A nanobody against a DUF7148 domain-containing protein

The binder covered a largely helical surface of a DUF7148 domain-containing protein from fabids, where hydrophobic side chains lay among polar and charged ones beside a short loop. All effects on binding were estimated from modeled structures, and none has been tested by experiment.

Target: MAVPVAKASAGNYGPTDDAEDGVSLGTMVLPLNTDLQRFESLLFQWANSLCQGANLPLPVPLRVDKIPGGARLGFITVGDGKTEVLVYIDCLVFPATDNSAPIFRAIRNGPLKDKEPPGEPRIMRSLLGALKKSVEIASV

Starting nanobody: EVQLVESGGGLVQAGGSLRLSCAASGSTSSILFMGWYRQAPGKQRVVVASITSGGEAFYSNSVKGRFTISRDNAKNTVYLQMNSLKPEDTAVYYCWLYDTSGDEYWGQGTQVTVSS

Predicted starting complex, target first:
């Protein structure tokens, strides 16, 4: 089982139907005065920091991809000399609508989405802190 | 532990310039964000400028175009160049650092006063 099917699905623009198929890890309503472009940039910088590994030791390496609406954290596994991503977390920002404030969602997806990957709780704690600071920095 | 040492505040006339510096000691590789907040009399502390470990800078709308944040990664030092200062920039300016582990550090603050 070597194909990171989720990477192919992630090529679509914007938060997409793929988010509805995943396992919700959490949701945060964003203040209306949040500059969403800044927020997405800060979120991506947080994701890059995690993927460098030195800042928050994790049981498996991560890769980050910029995707429409946010960032994807792929859990890297090695099999038969190949690397693959069979589970990932999408960190997505949904713009305000007429009836709702902007929303951040963290969603686990991929072929192994029904099983918690190693280090996920530590990642989610780091994410929560980074979200709160990113709201402050992105306040208009 | 991380300690932040600020310098560069003071009194300046409107239209003038100041350069704030903040050196972080004890931290080498875990910094996610560094920057400056300010607190005007009777108001809450708000972000002024921030810079990520990747070097991307962000500014509040009230200072964009007038202030420039920069960092020296080798020294873990952040700078705030403040040009075209206005009386409404009068505040205590706090150096600030946030690491990837979720720890937050603040300087003692430095007063900036802009007279008309």
């Amino acid at each position: 089982m070597a194909v990171p099917v989720a990477k192919a699905s992630a090529g679509n623009y914007g938060p997409t139907d793929d988010a509805e198929d995943g396992v919700s890890l959490g949701t945060m309503v964003l203040p209306l005065n949040t500059d969403l472009q800044r927020f997405e940039s800060l979120l991506f910088q947080w994701a890059n920091s995690l993927c460098q590994g030195a800042n928050l030791p994790l049981p498996v390496p991560l890769r980050v991809d910029k995707i429409p609406g946010g960032a994807r954290l792929g859990f890297i596994t090695v099999g038969d000399g190949k690397t693959e991503v069979l589970v990932y977390i999408d960190c997505l920002v949904f713009p305000a609508t007429d009836n709702s404030a902007p929303i951040f969602r963290a969603i686990r997806n991929g072929p192994l989405k029904d099983k918690e990957p190693p280090g996920e709780p530590r990642i989610m704690r780091s994410l929560l802190g980074a979200l709160k600071k990113s709201v402050e920095i992105a306040s208009v | 532990e991380v300690q932040l040492v600020e310098s560069g505040g003071g009194l300046v006339q409107a239209g003038g310039s100041l350069r704030l510096s903040c050196a972080a000691s004890g931290s080498t590789s875990s910094i996610l964000f560094m920057g400056w907040y300010r607190q005007a009399p009777g108001k809450q502390r708000v972000v002024v400028a921030s810079i990520t470990s990747g070097g991307e800078a962000f500014y509040s709308n009230s200072v964009k175009g007038r202030f420039t944040i920069s960092r020296d990664n080798a020294k873990n030092t952040v700078y705030l160049q403040m040009n075209s200062l206005k009386p409404e920039d009068t505040a205590v300016y706090y150096c600030w650092l946030y690491d990837t582990s979720g720890d937050e550090y603040w300087g003692q603050g430095t007063q900036v006063t802009v007279s008309s």

Residues are numbered sequentially along each chain, not by an antibody scheme. At the start, the nanobody's CDR1 and CDR2 loops lay along the target helix bearing R38, L42, Q45 and W46. CDR3 met the helix bearing K133 and I137, and framework Y37 hydrogen-bonded to the target's E136. Each round edited the running best, initially this design.

1. S30D in CDR1 and E104L in CDR3 together greatly reduced predicted binding. S30 had grazed the target's N55, and E104 had formed a salt bridge with its K133. Leucine cannot keep that charge pair, but the variant had no reliable modeled position, and neither edit could be blamed alone.

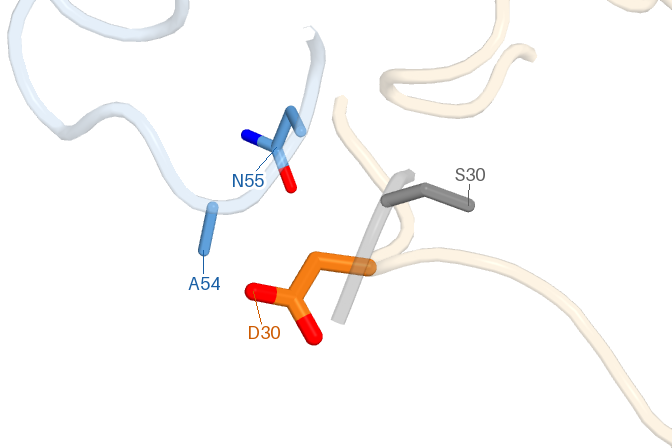
S30D near target A54 and N55, with the variant laid onto the earlier design's pose, the old side chain gray, the new one orange and target residues blue. Each close-up shows one of several predicted models, with close polar atoms joined by dashes; the discussion ignores those that don't recur across predictions.

2. F33L in CDR1 with T52N in CDR2 gave a much poorer predicted binder. F33 had bridged both target helices through L42, K133 and I137, while T52 had rested against the target's Q45. No dependable complex emerged. Losing the broad aromatic ring, the compact threonine or both may have been responsible.

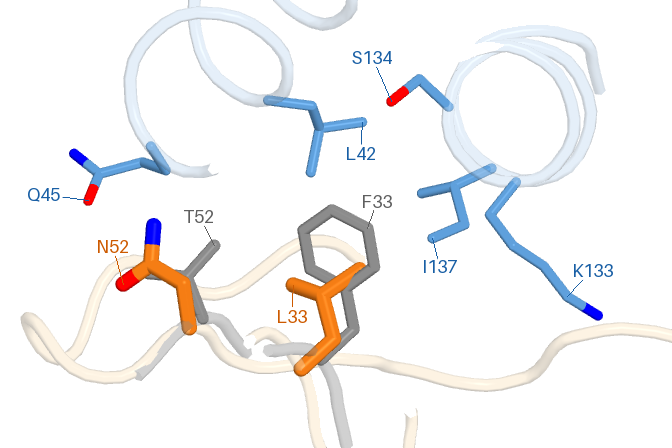
F33L and T52N near target L42, Q45, K133 and I137.

3. G54I in CDR2 was disfavored by the calculation. The glycine had only brushed the target's Q45, and the variant could not be placed with confidence. Isoleucine branches close to the backbone, which may have strained this part of the loop.

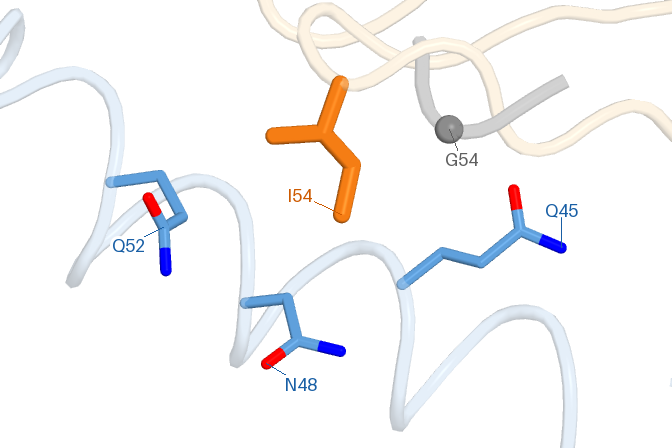
G54I near target Q45, N48 and Q52.

4. With T52H in CDR2, predicted binding fell sharply. Threonine had fitted against the target's Q45, whereas the histidine variant found no convincing pose. The space beside this helix was probably too tight for a ring.

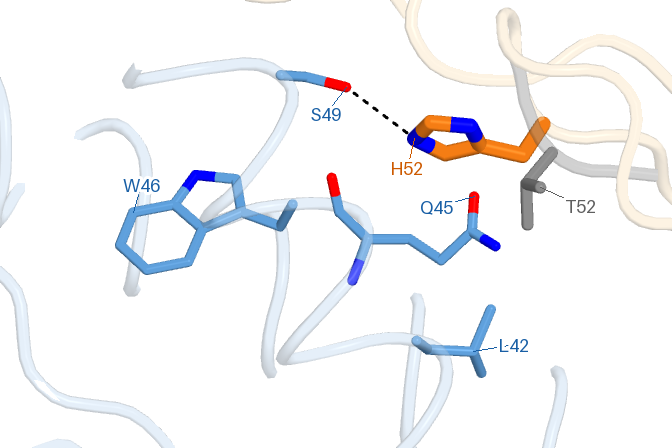
T52H near target L42, Q45 and W46.

5. S30N in CDR1 improved predicted binding. Serine had scarcely reached the target's N55, but asparagine lay against it. A somewhat longer, neutral polar side chain seemed to suit this polar loop residue. The variant became the running best.

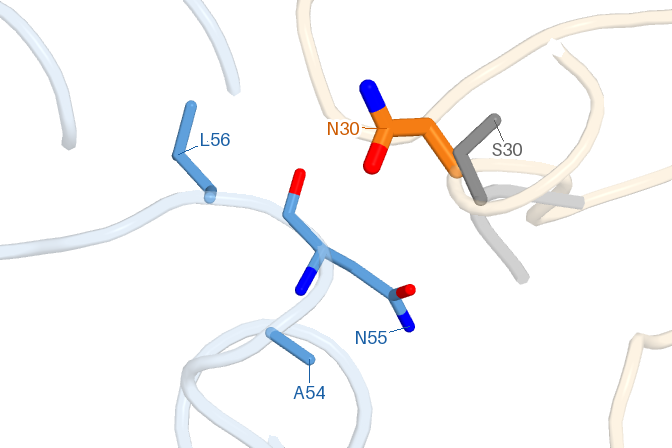
S30N near target A54, N55 and L56.

6. S29Y in CDR1 and T100N in CDR3 left predicted binding about the same. Position 29 went from a glancing contact with the target's N55 to a backbone hydrogen bond. Like threonine, N100 hydrogen-bonded to the target's S49 and, through its backbone, to S126, and it added a bond to N55. The extra bonds may merely have replaced bonds to water. Neither edit was kept.

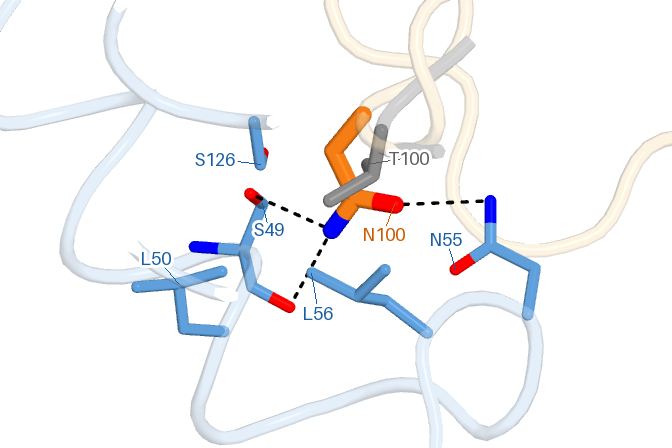
T100N near target S49, N55 and S126.

7. L32I in CDR1 made no real difference to predicted binding. Both isomers leaned on the target's W46, offering similar hydrophobic surface. Nearby hydrogen bonds shifted, with the target's S49 pairing with binder S53 instead of T100. L32 stayed.

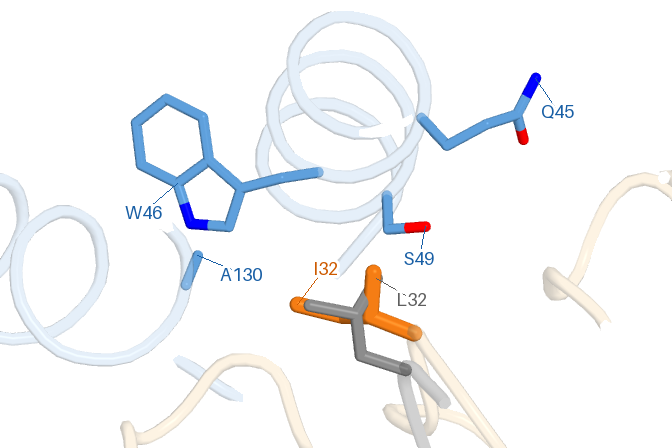
L32I near target Q45, W46 and S49.

8. S50N in CDR2 produced a poorer predicted binder. Both residues touched the target's I137, so the contacts did not explain the loss. Possibly the larger polar amide was costly to bury against a hydrocarbon side chain.

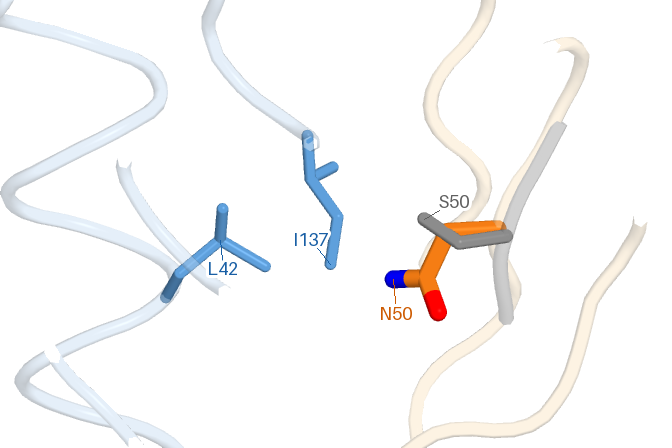
S50N near target L42 and I137.

9. F33Y in CDR1 and E56G in CDR2 were disfavored as a pair. Y33 kept the phenylalanine's contacts and added hydrogen bonds to the target's S134 and L42 backbone, while G56 lost the glutamate's bond to target S41. Burying a hydroxyl or loosening the loop with glycine might have outweighed the gains, but the effects could not be separated.

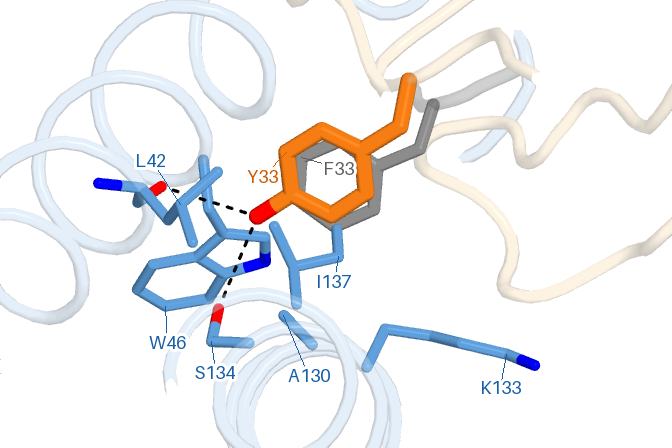
F33Y near target L42, K133, S134 and I137.

10. T52Y in CDR2 was strongly disfavored by the calculation. Threonine's contact with the target's Q45 gave way to a complex too uncertain to interpret. As with histidine, the likely cause was a ring too large for the site.

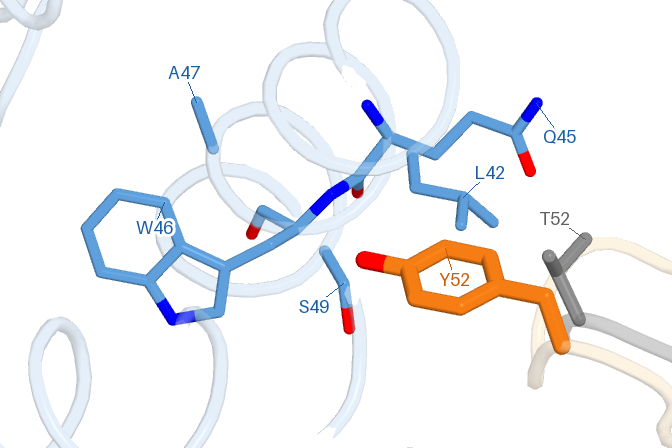
T52Y near target L42, Q45 and W46.

11. E56Y in CDR2 made a far poorer predicted binder. Tyrosine retained the hydrogen bond to the target's S41 and lay against S41 and Q45, while the framework gained contacts with target V140. Binder T100 lost its bond to target S49, but that had been tolerated in round 7. The contacts left the large drop unexplained.

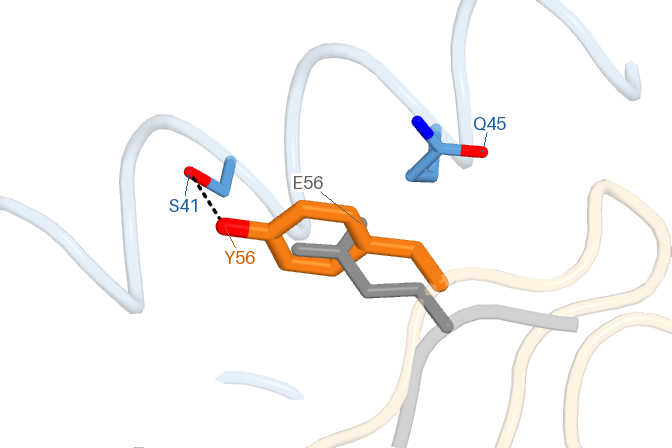
E56Y near target S41 and Q45.

12. T100I in CDR3 greatly improved predicted binding. Isoleucine gave up threonine's hydrogen bond to the target's S49, kept the backbone bond to S126, and nestled against target W46, S49, L50 and A54. This largely hydrophobic patch probably rewarded burial of a nonpolar side chain, which neither threonine nor asparagine offered. Elsewhere, binder S53 bonded to target S49, and binder E56 lost its bond to target S41. T100I joined S30N in the running best.

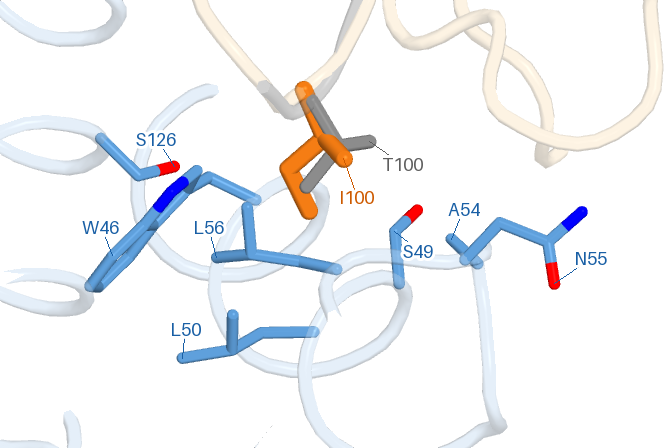
T100I near target W46, S49, L50, A54 and S126.

13. N30Y in CDR1 with Y59L in CDR2 reduced predicted binding by a wide margin. Y30 still touched the target's N55 and also reached S49, but L59 lost the backbone hydrogen bond that Y59 had made to target R38. Since leucine has the same backbone groups, the segment may have shifted. Either edit could have caused the decline.

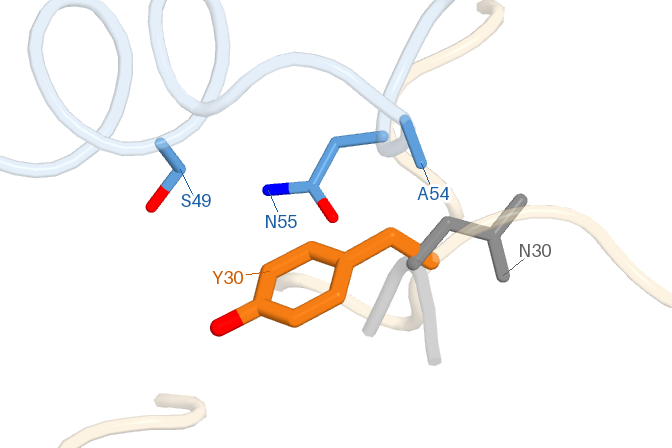
N30Y near target S49, A54 and N55.

14. S50V and F58Y, both in CDR2, were favored by the calculation. Valine kept serine's contact with the target's I137, plausibly a better match for that hydrophobic residue. Y58 preserved the ring's contacts with target R38, L42 and I137 and added a hydrogen bond to S41. Neither edit was tried alone, so the credit belonged to the pair, and both entered the running best.

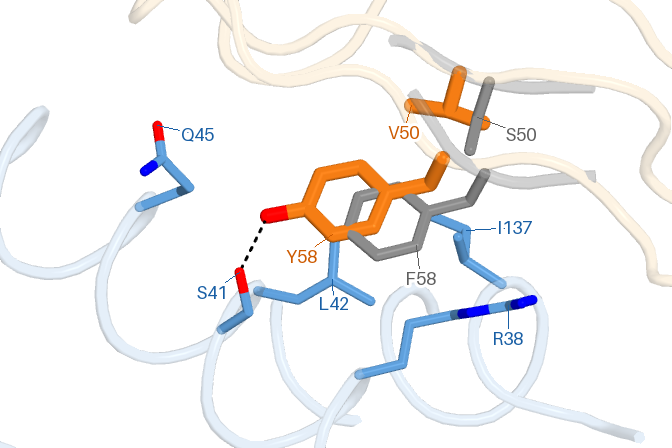
F58Y and S50V near target R38, S41, L42 and I137.

15. Predicted binding was reduced by N30I in CDR1. Isoleucine left the target's N55, asparagine's partner, and settled against target Q52 and G53. The polar loop residue apparently suited an amide better than a branched hydrocarbon.

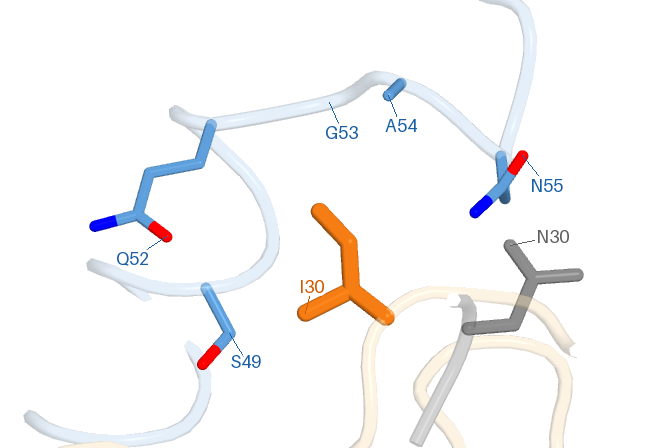
N30I near target Q52, G53 and N55.

16. L32I in CDR1, now on the newer running best, again left predicted binding essentially unchanged. I32 kept leucine's contact with the target's W46 and also touched S49, while binder I100 traded target W46 for L56. The changes may have offset one another, and L32 was retained.

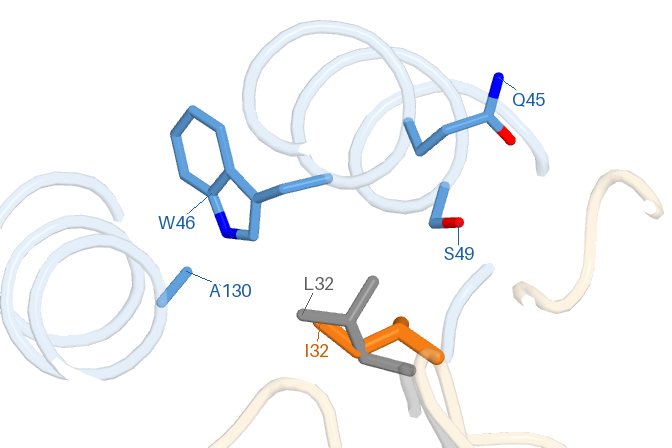
L32I near target W46, S49 and A130.

17. S29N in CDR1 was neither favored nor disfavored by the calculation. Asparagine met the target's N55 more fully than serine had, and binder N30 gained a hydrogen bond to the N55 backbone. As in round 6, added contact with this loop brought no net benefit, and the edit was dropped.

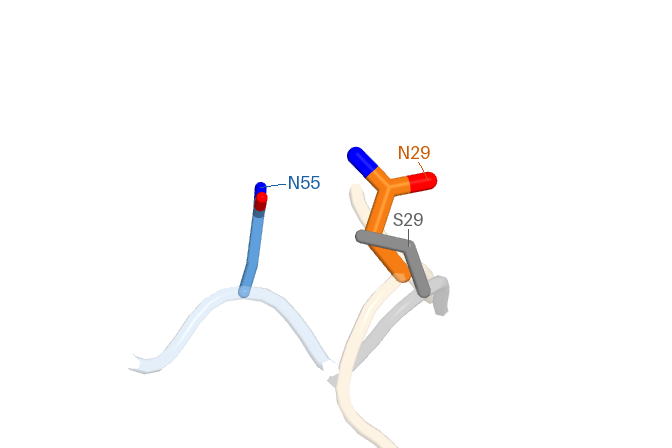
S29N near target N55.

18. G54L in CDR2 gave about the same predicted binding. Where glycine had hardly reached the target's Q45, leucine rested against Q45 and N48. Leucine branches farther from the backbone than isoleucine, which might explain why it was tolerated, although the running best had also changed since round 3. The edit was not adopted.

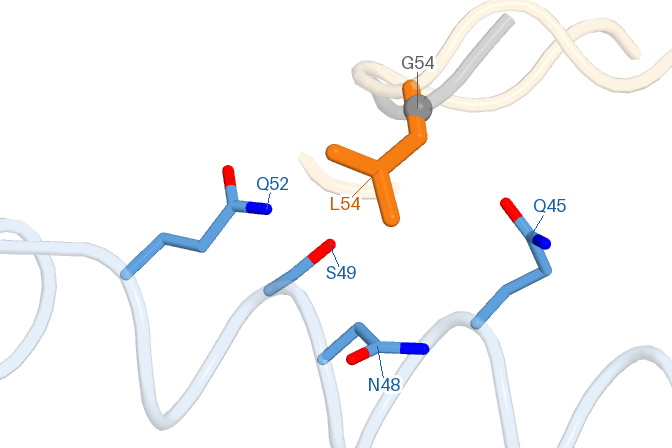
G54L near target Q45 and N48.

The best design overall came from round 14 and carried S30N, S50V, F58Y and T100I. It was a far better predicted binder than the starting nanobody, and its interface was modeled with confidence.

Final nanobody: EVQLVESGGGLVQAGGSLRLSCAASGSTSNILFMGWYRQAPGKQRVVVAVITSGGEAYYSNSVKGRFTISRDNAKNTVYLQMNSLKPEDTAVYYCWLYDISGDEYWGQGTQVTVSS

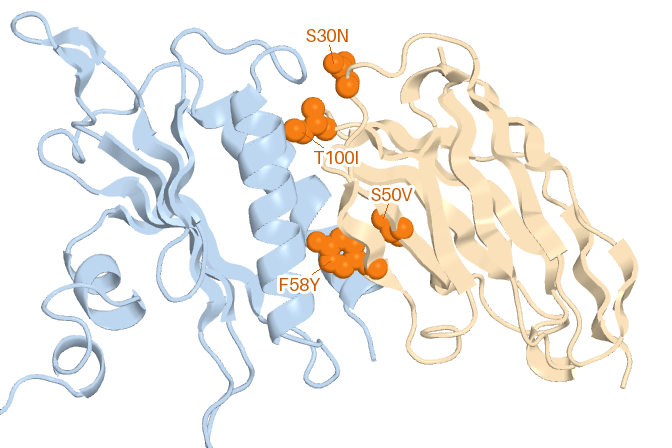
The final complex, with the target pale blue, the binder pale orange and side chains that differ from the start shown as orange spheres.

Against this target, the predictions favored hydrophobic cover for both helices, with polar groups at the margins. The clearest gain came from isoleucine at binder position 100, against target W46 and L50, with leucine or isoleucine at 32 also meeting W46. Binder F33 spanned target L42, K133 and I137, and W96 and Y98 lay against K133. Valine at 50 and tyrosine at 58 were favored together around the target's I137 and S41. At the margins, the preferred design used asparagine at 30 beside target N55 and compact threonine at 52 beside Q45. It also kept binder E104 paired with target K133, Y37 with E136 and the Y59 backbone with R38, although none of these links was tested alone.

The predictions argued against rings at binder position 52, tyrosine at 56, asparagine at 50 and isoleucine at 30 or 54. Extra contacts and hydrogen bonds often brought no predicted gain, and a side chain's fit to the local space and polarity appeared to matter more.